A binder to this site on an allene oxide cyclase barrel-like domain-containing protein from Nocardioidaceae faced a mixed surface, with acidic, basic, polar and nonpolar side chains spread over strands and adjoining loops. Covering such a surface means displacing water, and the chemical problem was to offer each buried group something as good in return.

The target sequence was: MAVMAVGSTGPAQGSGARQAAGSTVRVYSTNTEESFVDVANDGPGLGDMFVFRSNLARGGHRVGHTGVVCTITSAHHDESQCLGSAKINGQGELTIQGLIAGNPKSFSFAITGGTGAYEGAQGTLTVYEVSNKVERLTFTITH

The starting antibody Fv was: VH: QVQLVQSGAEVKKPGASVKVSCKAFGYSFLTHKIHWVRQAPGQGLEWVGWINPWFEKTNYAQKFQGRVTMTRDTSISTAYMELSRLRSDDTAVYYCARHDGTRNRLDIWGQGTMVTVSS VL: DIQMTQSPSSVSASVGDRVTIACRASETIESLLNWYQQRPGKAPQLLIYAASRLQSGVPSRFSGSGSGTDFTLTINSLQPEDFATYYCQQGLKGDVTFGGGTKLEIK

A model of the two together, with the target as the first chain:
Amino acid sequence: MAVMAVGSTGPAQGSGARQAAGSTVRVYSTNTEESFVDVANDGPGLGDMFVFRSNLARGGHRVGHTGVVCTITSAHHDESQCLGSAKINGQGELTIQGLIAGNPKSFSFAITGGTGAYEGAQGTLTVYEVSNKVERLTFTITH
Amino acid sequence: QVQLVQSGAEVKKPGASVKVSCKAFGYSFLTHKIHWVRQAPGQGLEWVGWINPWFEKTNYAQKFQGRVTMTRDTSISTAYMELSRLRSDDTAVYYCARHDGTRNRLDIWGQGTMVTVSS
Amino acid sequence: DIQMTQSPSSVSASVGDRVTIACRASETIESLLNWYQQRPGKAPQLLIYAASRLQSGVPSRFSGSGSGTDFTLTINSLQPEDFATYYCQQGLKGDVTFGGGTKLEIK
């Protein structure tokens, strides 16, 4: 029996490669839980935290959730350092962090990594307030 | 001694507006959302919406979109609900309630404000 | 919108009785269900949160159970002050929704 030539193993592998590099993930976020944690029990101040959990949707279907903690790092300038993760069902997690001041309509965080399909992820999360209830999250993933 | 104290009863004609106040005592006003819930005579509780006083964000029940406005004055720890273009079926007791976000509950309620809409 | 259905709409009972009130959500709300008591002419008061946790100061004769879509409030050994209207509530996934209420009357 003759062995088939190497050309039969074409480049189109489709072999479940983890797809994250050079891609965009867009989802819509609705907060489901939130709290202000008053660490010093003396009202809003340095070191206090905002804690959020949200559902992520795409095409009207729930596709994941987030958890985010923002710590007040300047009460005078109304600035916080945020850290968070987005779990995308069936794909993996993306991690993010950055500074935010005030309550802007649009802002960006760094993508600091990922798991599963997002292993090795870098890039930018852009957040845009669509309404008082819904934010649009655009993960622009590189590498 | 955490409490919410609401403004007094109001009598209004159809087509008018009403603005109900809710003053917070004994906690940091900015750290909790305030919900508004109404109850028509002999009826159940109906959610109107909430205000987050820190972020100046609101969320209204669909039924009230376009007729309700929720605001606050942080200098006096007070939340407000204004309902416009009043009609007779807006007759109700209007409650404010504090949202404890850590345990996701409405743990402190105001005494209620009766709003009567009649010709 | 998540719909909350309470049953029964009213119940008559005597002091010392055990009463169970049901609440059903139109979709899963996990354990994010609260119960409130409203005595005649008064504001509502929180009784139970997270389906089964008693609010501080609530007597142990009150208990809650359930998860997902089906929840119950149980009052053991009714006292005269328990004759009130009871509401279930969800609102932890966006908008708030109350059940229609269950009026508990003295027999």

Nothing was measured in a lab: the structures and the effects of the mutations all came from computational prediction. Each variant was made from the best design so far, called the reference, and compared with it. Binder residues are marked heavy or light, and numbering is sequential along each chain.

Heavy N52D replaced an amide in CDR-H2 with a carboxylate. The starting design had no reliable pose on the target, so the asparagine had no assignable contacts. The mutation was predicted to impair binding and was dropped. The variant could not be placed reliably either, leaving no structural explanation.

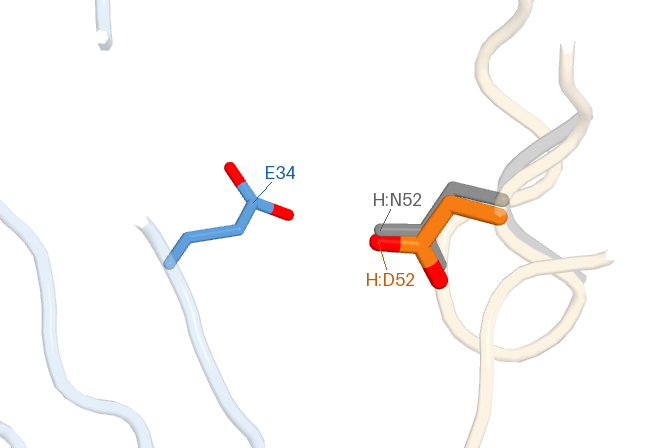
Heavy N52D is shown with target E34, with the old side chain in gray, the new one in orange and the target residue in blue. These views use one predicted model apiece and draw its polar contacts as dashes; the text follows the consensus of the predictions, so the two can differ.

Light K93E reversed a charge in CDR-L3, where the lysine's partners were likewise unknown. Predicted affinity increased, and this variant became the reference. The complex now had a defined pose, with the glutamate lying against target T32, E33 and E34 and hydrogen bonding to the backbone of E34. That bond may have helped to settle the loop, despite the nearby negative charge of the same target residue.

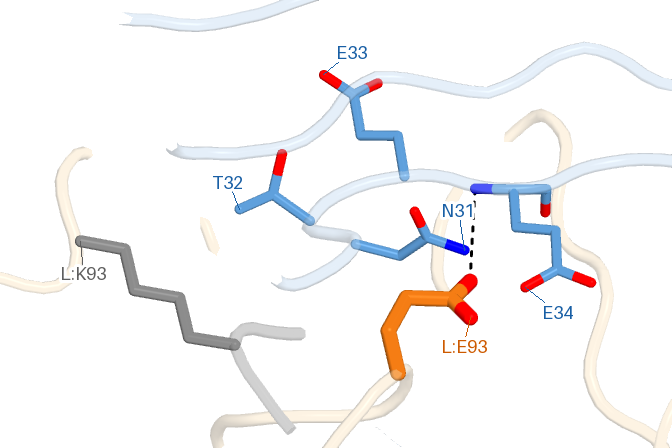
Light K93E is shown with target N31, T32, E33 and E34, with the old binder laid onto the new pose.

Heavy W54I put a branched aliphatic residue in place of a CDR-H2 tryptophan that rested on target P44, F50 and I72. The modelled interaction got much weaker, and the tryptophan stayed. No dependable pose remained. Isoleucine is also hydrophobic, so this patch probably needed the reach or flat face of an aromatic ring.

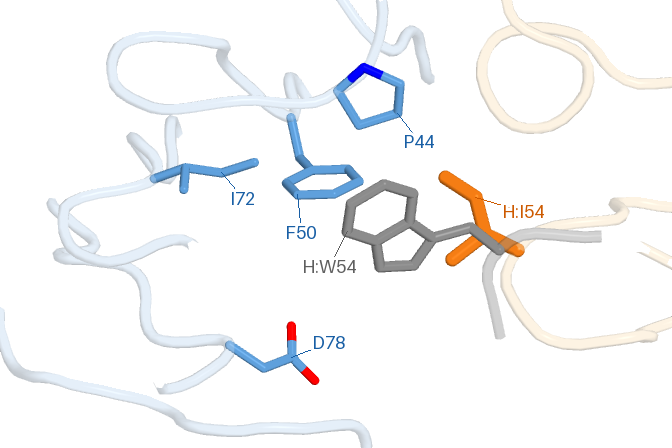
Heavy W54I is shown with target P44, F50, I72 and D78.

Heavy K33Y exchanged a CDR-H1 lysine, which formed a salt bridge with target E34, for tyrosine. This was expected to hurt badly and was not kept. The binder's placement became uncertain. A neutral ring could not replace the charge pair, and its bulk may have added to the cost.

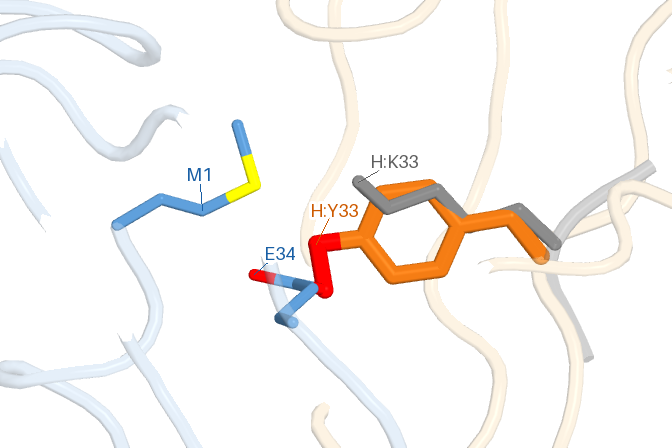
Heavy K33Y is shown with target M1 and E34.

Light D95I replaced a CDR-L3 aspartate that made a salt bridge with target K133. Predicted affinity decreased, so the reference stood. The variant had no clear pose, but a likely cause was that isoleucine offered the target lysine neither a countercharge nor a hydrogen bond.

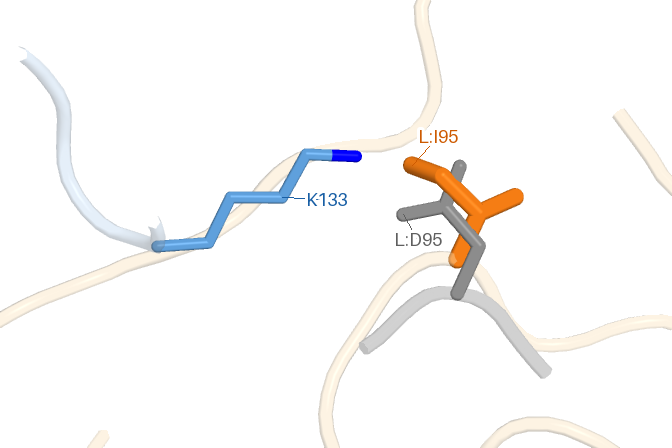
Light D95I is shown with target K133.

Heavy L30Y enlarged a CDR-H1 residue that sat against target P44. The mutation was predicted to impair binding and was set aside. Tyrosine still touched that proline, but heavy T31 lost its own contact with it, while heavy K57 gained one with target N132. The larger ring may have shifted the loop at its neighbour's expense.

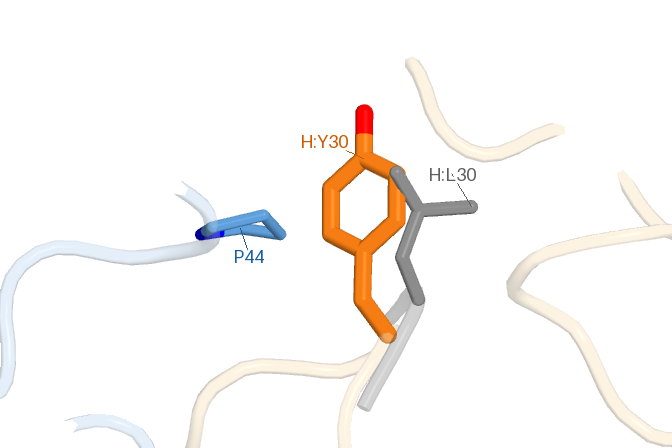
Heavy L30Y is shown with target P44.

Heavy T31M changed that neighbour, a threonine nestled against target F36 and P44. The modelled interaction got weaker, and threonine was retained. With methionine there was no trustworthy pose. Possibly a long, flexible side chain did not fit a space that suited a short, branched one.

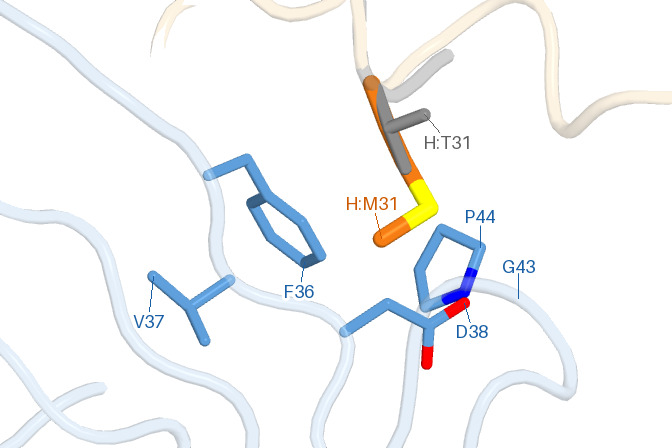
Heavy T31M is shown with target F36, V37, D38, G43 and P44.

Heavy F55Q substituted a polar amide for a CDR-H2 ring in contact with target F50 and N103. It was expected to hurt and was not carried forward. The binding geometry was no longer well defined. Glutamine probably could not reproduce the nonpolar packing between the two phenylalanines.

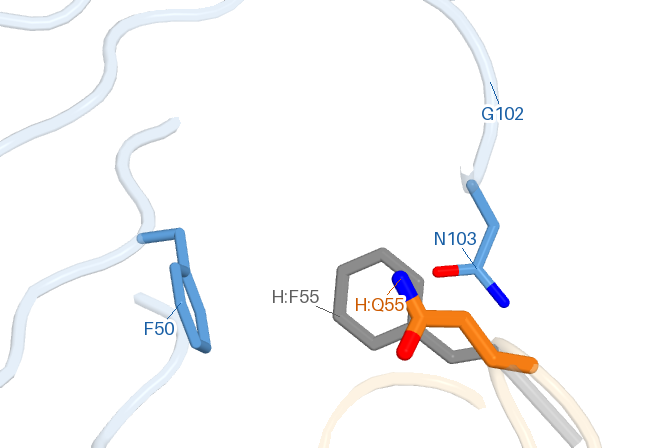
Heavy F55Q is shown with target F50, G102 and N103.

Heavy W54Y swapped the tryptophan lying on target P44, F50 and I72 for tyrosine. The mutation was predicted to improve binding and joined light K93E in the reference. Tyrosine kept the contacts with target P44 and F50, gave up I72 and formed a hydrogen bond to target D78. Taken with the isoleucine result, this suggested that a ring preserved the important packing, while the hydroxyl engaged an acid at the edge of the hydrophobic patch.

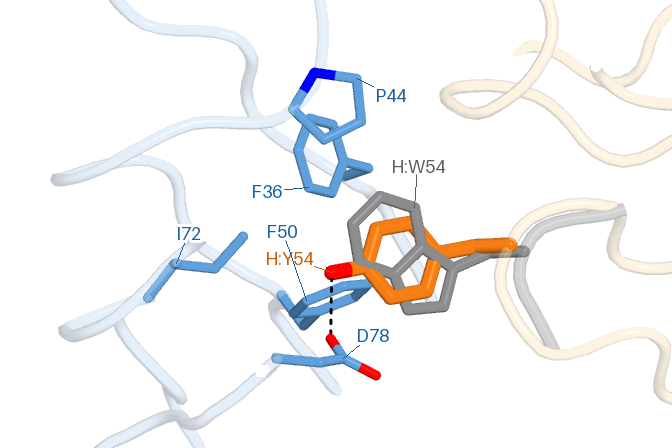
Heavy W54Y is shown with target F36, P44, F50, I72 and D78.

Heavy F55E placed a carboxylate where phenylalanine met target F50 and N103. Predicted affinity decreased sharply, and the reference was unchanged. The glutamate only grazed target N103 and made no contact with F50. Both polar replacements thus pointed to a need for nonpolar packing here, and stripping water from a charged group may have carried a further penalty.

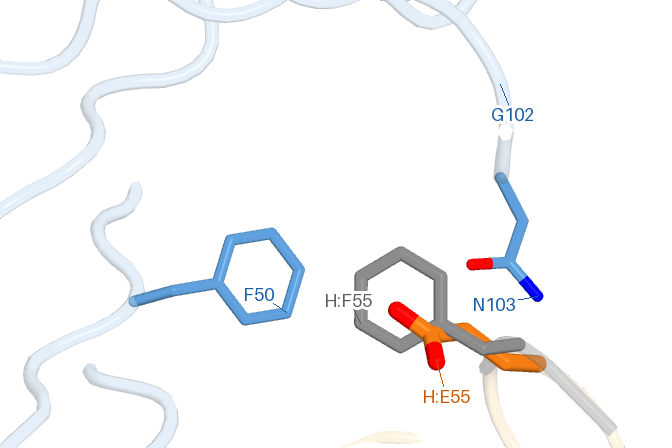
Heavy F55E is shown with target F50, G102 and N103.

Light L32Y altered a CDR-L1 leucine that had no consistent contact with the target. The modelled interaction got stronger, and the mutation was added to the reference. Tyrosine lay against target T32 and E33 and hydrogen bonded to both, as well as to target R53. Heavy N104 also gained a hydrogen bond to the backbone of target T32. The longer side chain apparently spanned a gap, bringing a hydroxyl to polar strand residues that leucine could not engage.

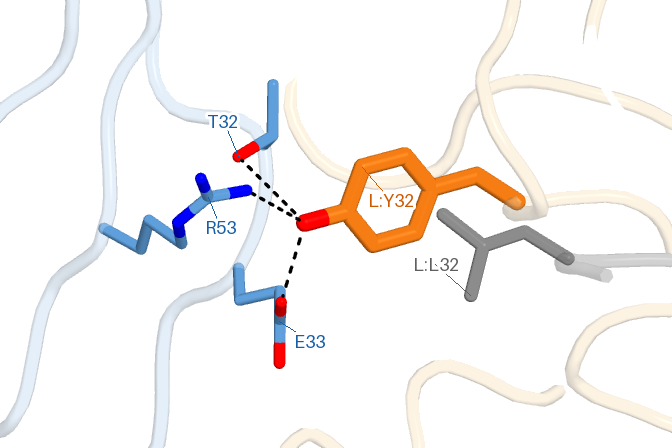
Light L32Y is shown with target T32, E33 and R53.

Light G91H added a side chain at a CDR-L3 glycine that lacked any lasting target contact. It was expected to help, and the variant became the reference. The histidine itself only brushed target T32. Nearby, light E93 lost its packing against target N31, T32 and E33, and gained a contact with target T30 and a hydrogen bond to N55. The benefit may therefore have come from reshaping the loop, although the contacts did not settle the cause.

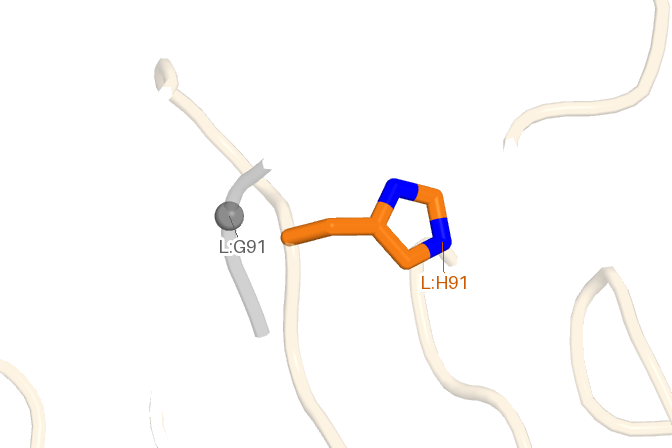
Light G91H is shown with no target residue close enough to be drawn.

Heavy G101K introduced a long, positive side chain in CDR-H3, where glycine made only glancing contact with target E34 and S35. The mutation was predicted to impair binding severely and was discarded. The binder could no longer be positioned with confidence. There may have been no room for lysine so near the strand, or the loop may have needed a backbone shape that favors glycine.

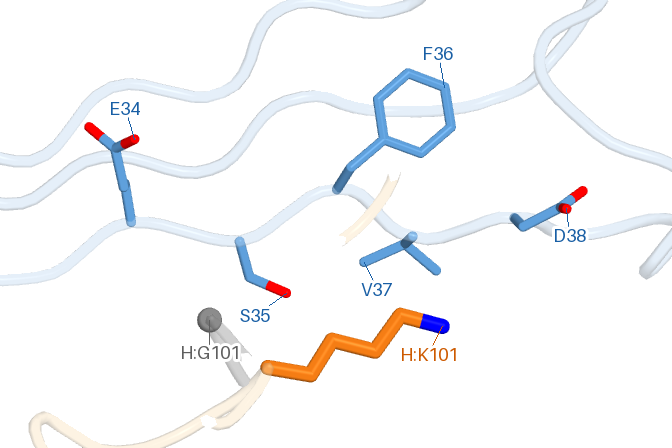
Heavy G101K is shown with target E34, S35, F36, V37 and D38.

Light E93V replaced the glutamate that by then touched target T30, hydrogen bonded to N55 and formed a salt bridge with R62. Predicted affinity decreased, and glutamate was kept. Valine held on to target T30, and light L92 picked up a contact with target T32, but both polar links were gone. The added packing apparently did not make up for them.

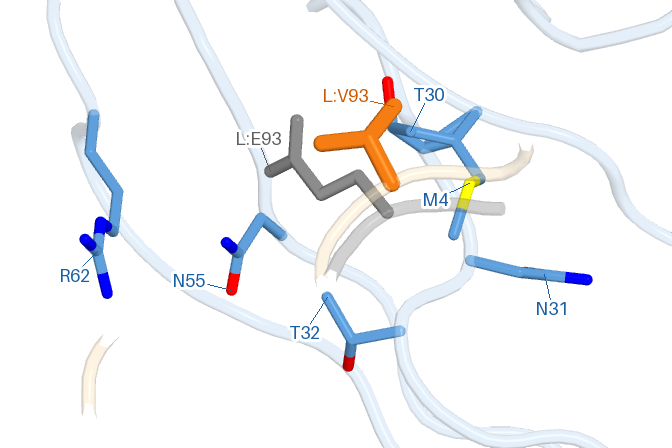
Light E93V is shown with target M4, T30, N31, T32, N55 and R62.

The best design overall was heavy W54Y + light L32Y + light G91H + light K93E. It had a confidently modelled interface and was predicted to bind far better than the start.

Its sequence was: VH: QVQLVQSGAEVKKPGASVKVSCKAFGYSFLTHKIHWVRQAPGQGLEWVGWINPYFEKTNYAQKFQGRVTMTRDTSISTAYMELSRLRSDDTAVYYCARHDGTRNRLDIWGQGTMVTVSS VL: DIQMTQSPSSVSASVGDRVTIACRASETIESYLNWYQQRPGKAPQLLIYAASRLQSGVPSRFSGSGSGTDFTLTINSLQPEDFATYYCQQHLEGDVTFGGGTKLEIK

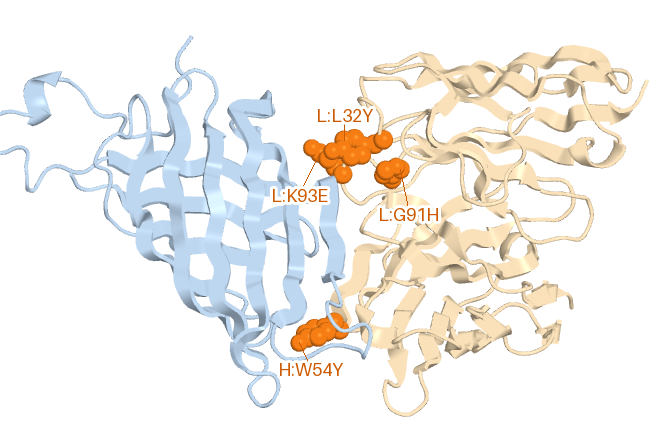
The whole final complex is shown with the target in pale blue, the binder in pale orange and the side chains that differ from the start as orange spheres.

On the heavy chain, the predictions favored aromatic rings over the target's nonpolar patch: tyrosine at heavy 54, covering target P44 and F50 while reaching D78, and phenylalanine at heavy 55. Heavy L30 and T31 suited the surface around target P44 better than the larger residues tried. Glycine was preferred at heavy 101, beside the hydrogen bonds from heavy T102 to target S35. Lysine was preferred at heavy 33, although its salt bridge was not among the final design's main contacts.

On the light chain, the predictions favored matched polar groups: tyrosine at light 32 for target T32 and E33, glutamate at light 93 for target N55 and R62, and aspartate at light 95 for target K133. Histidine at light 91 seemed to help indirectly. Light E30 also paired with target R62, and heavy K57 and T58 hydrogen bonded to target N132, but these positions were not varied. The changes to avoid, by these predictions, were trading the CDR-H2 rings for aliphatic or polar side chains, neutralizing salt bridge partners, and adding bulk where CDR-H1 and CDR-H3 already met the target.